Client: The target is hydrogenase maturation factor HypA from Bacteroidota: MHELSIVMGIIDIAKKELKRAELSKIETIELEIGTLSGVEFEAFDFAWKIAVNDTVLEKAECNINRIEAKAKCVSCGHIFKTSSVFDQCPKCNELFSEILSGKELRVKSLTAS

The starting minibinder is: GKLKVKFRSKKSGREMTITIERDDKTGRERVIFDNGYDLRALLNGDDDYAFISYYPSRYYFDNDNYEVIYYEDEDQ

Here is the predicted structure of the unmutated complex.
Amino acid sequence: MHELSIVMGIIDIAKKELKRAELSKIETIELEIGTLSGVEFEAFDFAWKIAVNDTVLEKAECNINRIEAKAKCVSCGHIFKTSSVFDQCPKCNELFSEILSGKELRVKSLTAS
Amino acid sequence: GKLKVKFRSKKSGREMTITIERDDKTGRERVIFDNGYDLRALLNGDDDYAFISYYPSRYYFDNDNYEVIYYEDEDQ
Repeated sequence: MHELSIVMGIIDIAKKELKRAELSKIETIELEIGTLSGVEFEAFDFAWKIAVNDTVLEKAECNINRIEAKAKCVSCGHIFKTSSVFDQCPKCNELFSEILSGKELRVKSLTAS
Repeated sequence: GKLKVKFRSKKSGREMTITIERDDKTGRERVIFDNGYDLRALLNGDDDYAFISYYPSRYYFDNDNYEVIYYEDEDQ
């Protein structure tokens, strides 16, 4: 499961952080997951609940910031909400745009004690 | 205290900036990956994650795997 591998990677980051900081507990982890990330939220949530048992993240608060996909038209500069990298500019029908957000799949922060 | 470190992986060439905020009274620590720690790079085996906490004499930079570009320590 793709989402399970992602959660295992997050656990490894948390372990390394505790070891390097010489702390014992993760209080909070903040994640950023874009709507174009390729990660299905329900599958991620299920994978998280299973994988964090008996790990440093079992009791941690997991805060997920879901990031909306936005694009900027290369012709007119209009910024628009997009559901796909293939959507055309709604103002001028330009085929090409720059994806500004929505592909994020990353750890933003950890808090430990 | 507050420490900011920018470093580069020797393996992948990727740069990361990490901000560490430590409550000096409690020892509680928040680590912020300023541009986010990209999980795709980790899953592809492009980087070992190295996290460096800057306390006098307690930690080293991992110079075998990482190059420190700069750091700022606001509590010196």

Consultant: All structures and mutation effects here are inferred from computer predictions, not measured.

Client: Does mutating the binder with V31I and Y37F strengthen its hold?

Consultant: Yes, predicted binding strengthens, and this mutant becomes the baseline. On the binder's third strand, the larger I31 keeps valine's contacts and adds packing against target L110. Loop residue F37 rests on target I13, as tyrosine does. The extra hydrophobic contact may help, but either mutation could be responsible.

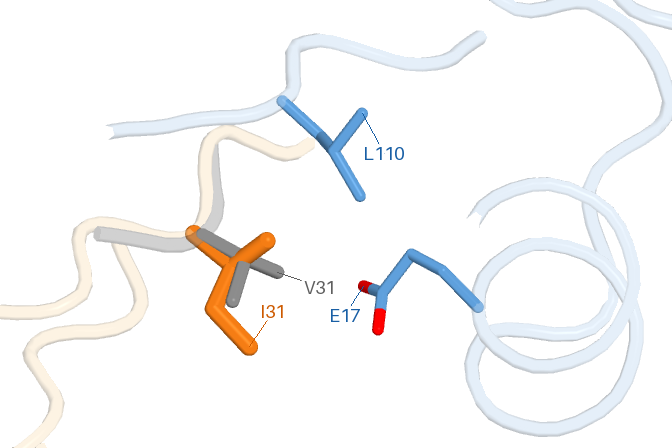
V31I beside target E17 and L110, with the old side chain gray, the new one orange and the target blue. In every panel, a dashed line is a polar contact in that particular model; the description keeps to bonds found in a majority of the models.

Client: How does I31L with R40K stack up against that baseline?

Consultant: Roughly level in the prediction, so neither is kept. Leucine gives up the packing on target L110. In the binder's first helix, R40 hydrogen-bonds to the backbone of target S37 and K103, while lysine bonds only to S37. Both losses seem tolerable.

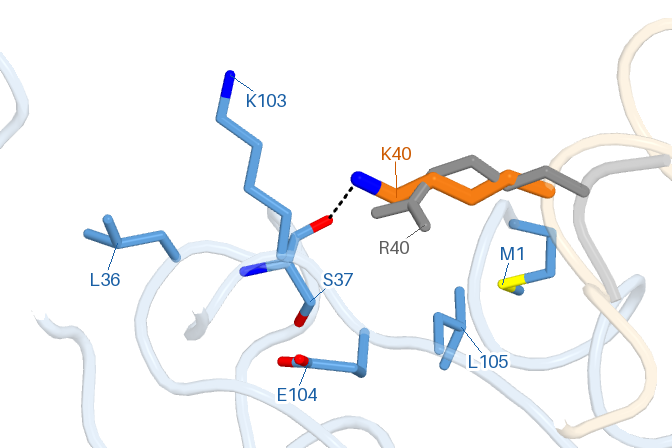
R40K near target S37, K103 and L105.

Client: Should I expect R28W with R30Y to keep, gain or lose binding?

Consultant: It is likely to lose a great deal. These third-strand arginines form salt bridges with target E27 and E30, respectively. Aromatic rings cannot replace their charge, which may explain why the mutant has no reliable modelled placement.

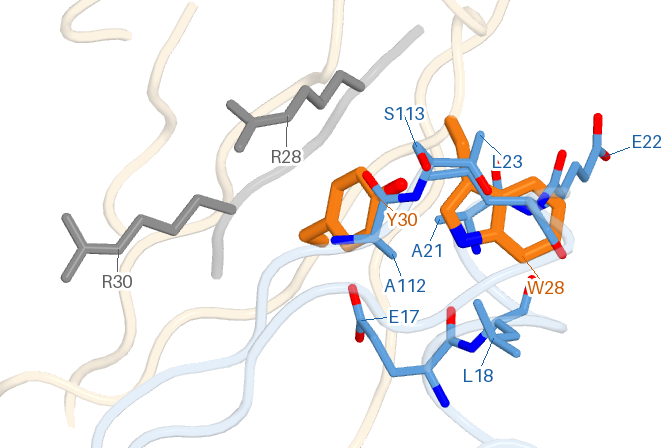
R28W and R30Y overlaid on the baseline pose, near target E17, L23 and A112.

Client: With G36R and S53L, is binding tightened or loosened?

Consultant: Loosened, by the look of the model. Both loop positions have little target contact before or after. However, binder D34 and F37 lose backbone hydrogen bonds to target K108 and V107, so glycine may permit a bend that aligns its neighbors.

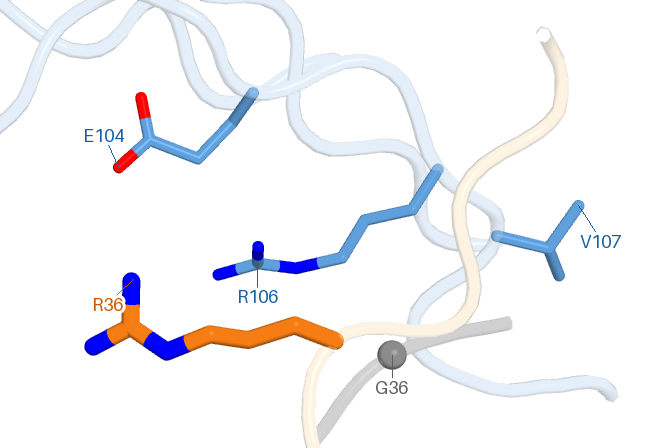
G36R near target E104, R106 and V107.

Client: Does L39I with Y49K outperform the baseline?

Consultant: No, they are predicted to perform alike, and the baseline stays. In the binder's helix, I39 preserves leucine's hydrophobic contacts and also reaches target I6. Loop residue Y49 touches target I13, K16 and E17, whereas lysine finds no lasting partner. Either that tyrosine is dispensable here or the mutations offset each other.

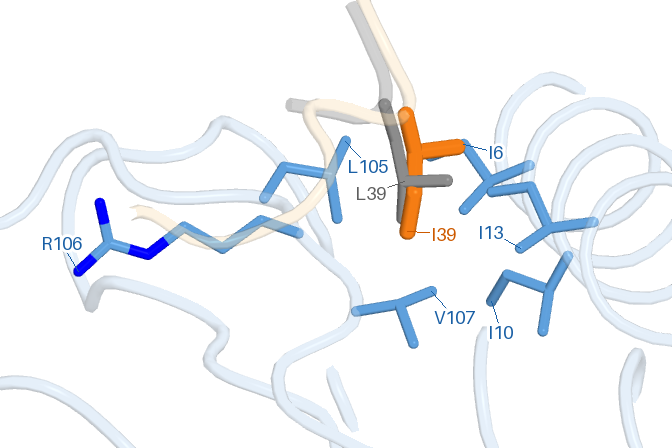
L39I among target I6, I10, L105 and V107.

Client: Tell me whether R28A with I31H gains or loses affinity.

Consultant: It loses predicted affinity. Alanine still touches target S113 but drops the salt bridge to target E27. Histidine trades packing on target E17 and L110 for a hydrogen bond to E17. The cost could come from the missing charge, the more polar strand residue, or both.

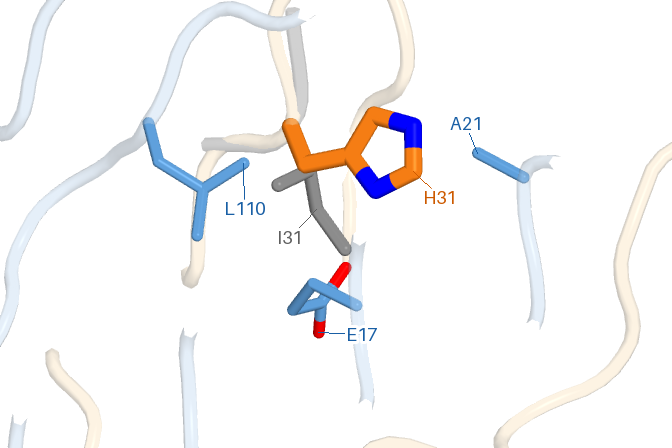
I31H beside target E17, A21 and L110.

Client: Do G36Y and Y49M strengthen the hold?

Consultant: No, computed binding gets weaker. Binder Y36 leans on target R106, but neighbors D34, N35 and F37 lose backbone hydrogen bonds to the target. Methionine also forfeits binder Y49's contacts. Since the Y49K mutant tolerates that loss, replacing glycine is the likelier cause.

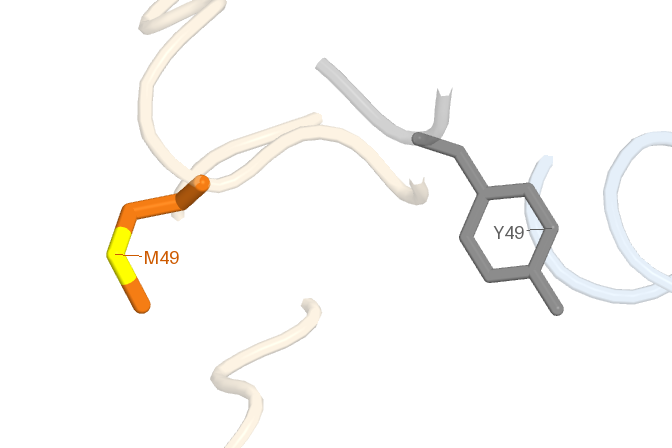
Y49M, with the earlier binder overlaid on the new pose.

Client: Where does I32N with S53E stand against the baseline?

Consultant: About level, as modelled, so neither carries forward. Strand position 32 only grazes target K108 and S109 with either side chain, and loop position 53 loses a faint contact with target R20. Such peripheral sites plausibly have room for polar groups.

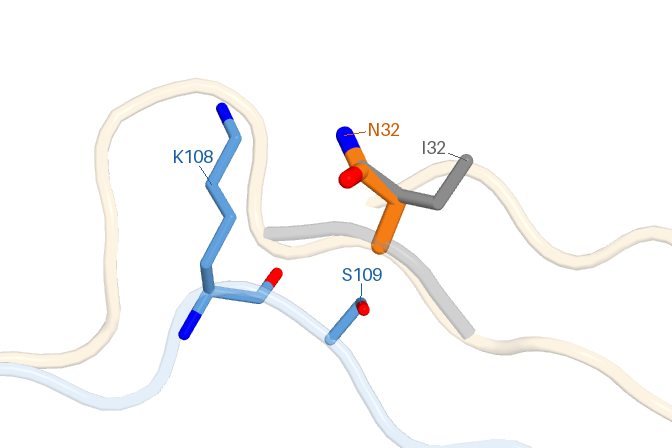
I32N near target K108 and S109.

Client: Is N35D with F51P expected to keep, gain or lose binding?

Consultant: It is likely to gain, and becomes the baseline. Loop position 35 keeps its backbone hydrogen bond to target R106, and position 51 has no stable contact either way. Binder I32 gains packing on target S109, while binder L43 loses target S5. Aspartate may suit the positive R106 and proline may stiffen its loop, but the contacts leave the cause open.

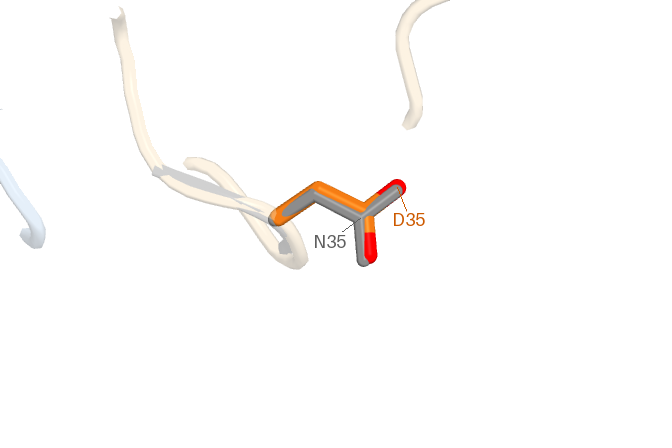
A close view of N35D in the binder.

Client: Do S53V and Y54N tighten or loosen binding?

Consultant: They loosen it, in the prediction. The original loop residues only brush the target around R20. Binder V53 now presses on target K16, which N54 merely skims. Meanwhile, binder Y49 leaves target I13 and binder F33 loses a hydrogen bond to target K108, so the new packing may disturb more useful contacts.

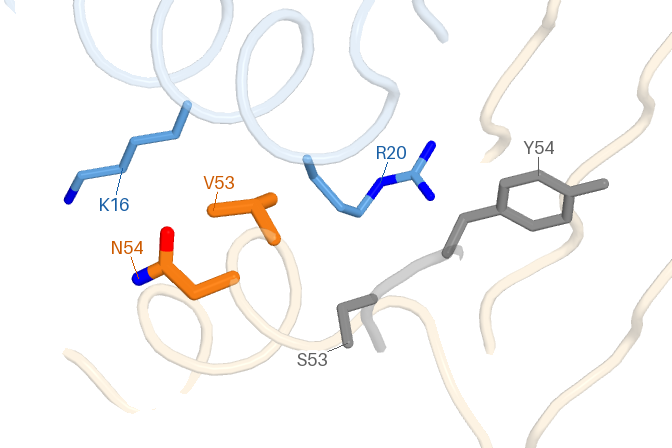
S53V and Y54N near target K16 and R20, with the earlier binder overlaid on the new pose.

Client: Does F33I with L43F beat the baseline?

Consultant: No, it is predicted to fall far behind. On the strand, I33 keeps the backbone bonds to target K108 but loses the ring's packing on target V107. In the helix, F43 touches target S5 as well as I6. Binder Y49 also loses target K16 and E17. Both mutations remain hydrophobic, suggesting that shape matters at one or both sites.

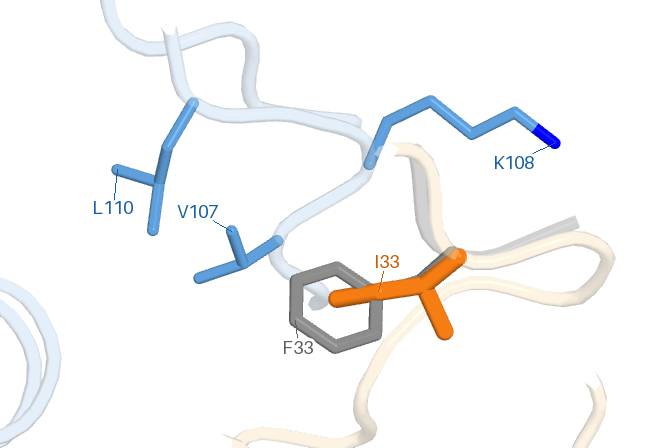
F33I beside target V107, K108 and L110.

Client: Does R30Y with D38F gain or lose affinity?

Consultant: It loses heavily in the prediction, with no dependable bound arrangement. In the baseline, loop residue D38 hardly meets the target, while binder R30 pairs with target E30. Both R30Y mutants fare this way, pointing toward that salt bridge, although neither isolates it.

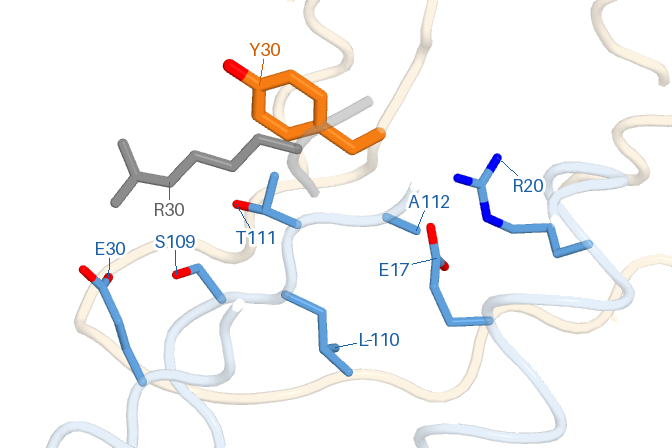
R30Y overlaid on the baseline pose, near target E30, S109 and T111.

Client: Is the hold stronger with R30E and L39K?

Consultant: No, it is expected to be far weaker. Glutamate replaces the salt-bridge partner of target E30 with a like charge. Lysine reaches the backbone of target S37 but abandons leucine's packing on target I10, R106 and V107, and binder R40 loses its hydrogen bonds. A charge probably suits this hydrophobic patch poorly, though either mutation could dominate.

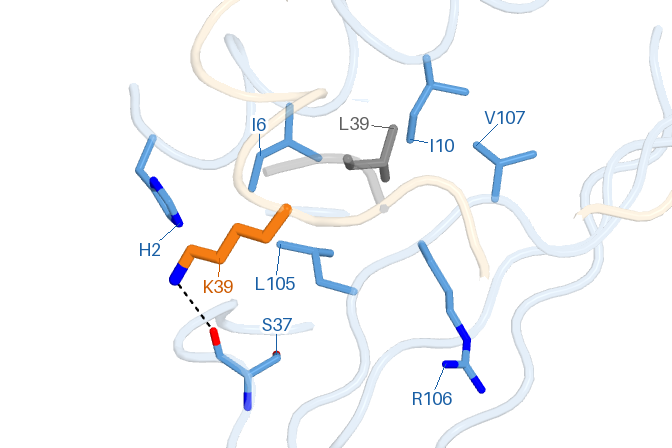
L39K among target I10, S37, L105 and V107.

Client: How does D46E with D62V compare?

Consultant: Ahead in predicted binding, making it the baseline. Neither loop position holds a target contact before or after. Elsewhere, binder E29 loses an unfavorable approach to target E17 and meets target L23, binder F33 and L43 gain packing, and binder I31 loses its packing. Any benefit appears indirect.

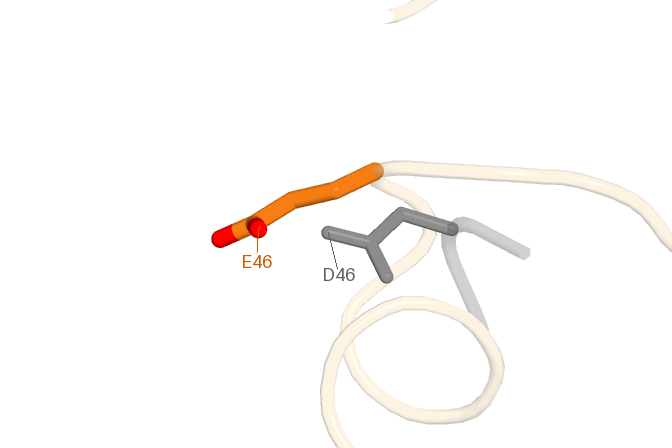
D46E, with the earlier binder overlaid on the new pose.

Client: Would I31V with R40N keep, gain or lose binding?

Consultant: It is likely to keep it, and the baseline stands. Valine preserves the backbone pairing with target L110. Asparagine lies against target L105 without arginine's bonds to target S37 and K103, so those bonds seem nonessential here.

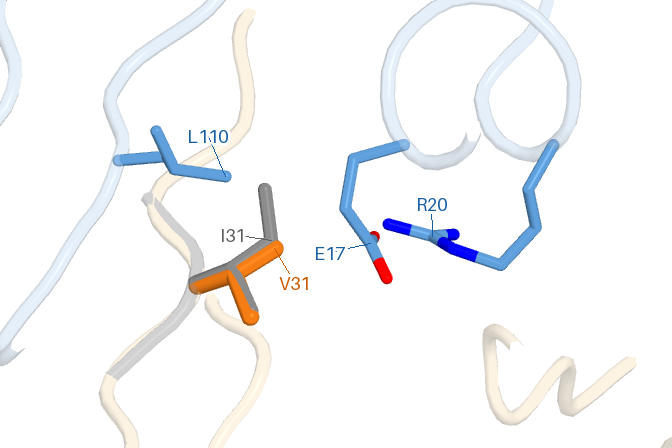
I31V near target E17, R20 and L110.

Client: With Y54N and R58K, is binding tighter or looser?

Consultant: Tighter, as modelled, and both join the baseline. These loop positions remain peripheral, with N54 just skimming target R20. Binder R22 and Y55 gain hydrogen bonds to target A21 and R20, and binder I31 regains packing on target L110, although some other packing is lost. The loop may settle differently. Y54N also appears in the weaker S53V mutant, so it is no assured gain by itself.

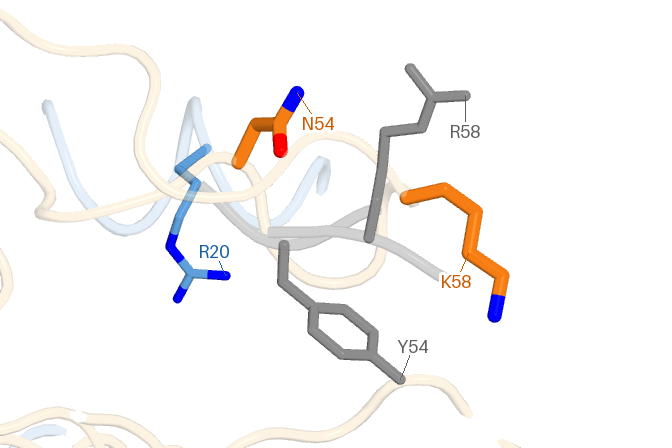
Y54N and R58K with target R20.

Client: Does R40D with D47L outperform this baseline?

Consultant: No, it is predicted to underperform. The short, acidic aspartate cannot donate arginine's hydrogen bonds to target S37 and K103, and scarcely reaches target L105. Loop position 47 has no stable contact either way, and binder R22 and Y55 lose their new bonds.

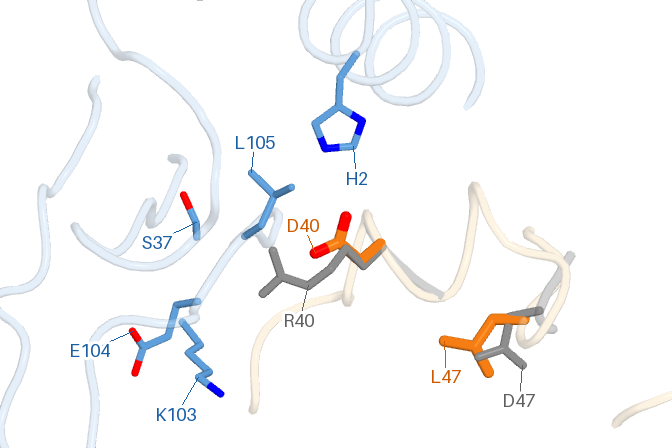
R40D and D47L with target S37, K103 and L105.

Client: Tell me whether affinity rises or falls with R40A and P51T.

Consultant: Predicted affinity falls. Alanine loses arginine's hydrogen bonds and most contact with target L105. Binder P51, by now nestled against target K16, E17 and R20, gives way to a threonine that only hydrogen-bonds to E17. Lost packing at either site could account for it.

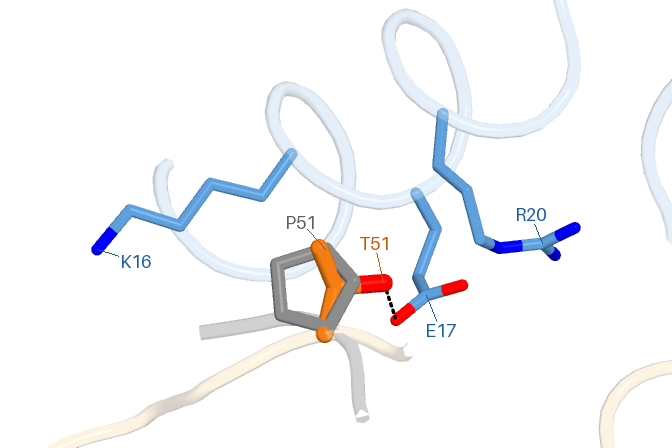
P51T beside target K16, E17 and R20.

Client: Which design is best overall, and what does this target want?

Consultant: The best carries V31I, N35D, Y37F, D46E, F51P, Y54N, R58K and D62V, and its predicted binding is far better than the start's: GKLKVKFRSKKSGREMTITIERDDKTGRERIIFDDGFDLRALLNGEDDYAPISNYPSKYYFVNDNYEVIYYEDEDQ

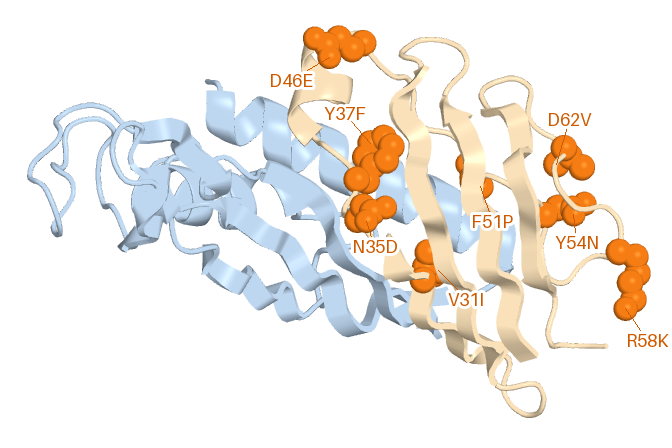
The final complex, with the target pale blue, the binder pale orange and the mutated side chains as orange spheres.

Consultant: The predictions favor backbone pairing from binder positions 29, 31, 33, 37 and 39 to the target strand spanning L105 to A112, with glycine at 36. They favor arginines at binder 28 and 30, facing target E27 and E30. They also favor well-fitted hydrophobic side chains: isoleucine, valine or leucine at 31, phenylalanine at 33 against target V107, an aromatic ring at 37 against target I13, leucine or isoleucine at 39 against target I10, and leucine at 43 against target I6.

Binder position 40 accepts arginine, lysine or asparagine, all able to reach target L105, while binder Y49 and P51 cover the target helix around K16 and E17. Loop mutations with little direct contact can also accompany gains.

Because the mutations come in pairs, individual preferences remain inferences. Still, the predictions argue against removing the strand arginines, replacing binder G36, pairing F33I with L43F, or placing histidine at 31, lysine at 39, alanine or aspartate at 40, or a branched hydrophobic residue at 53.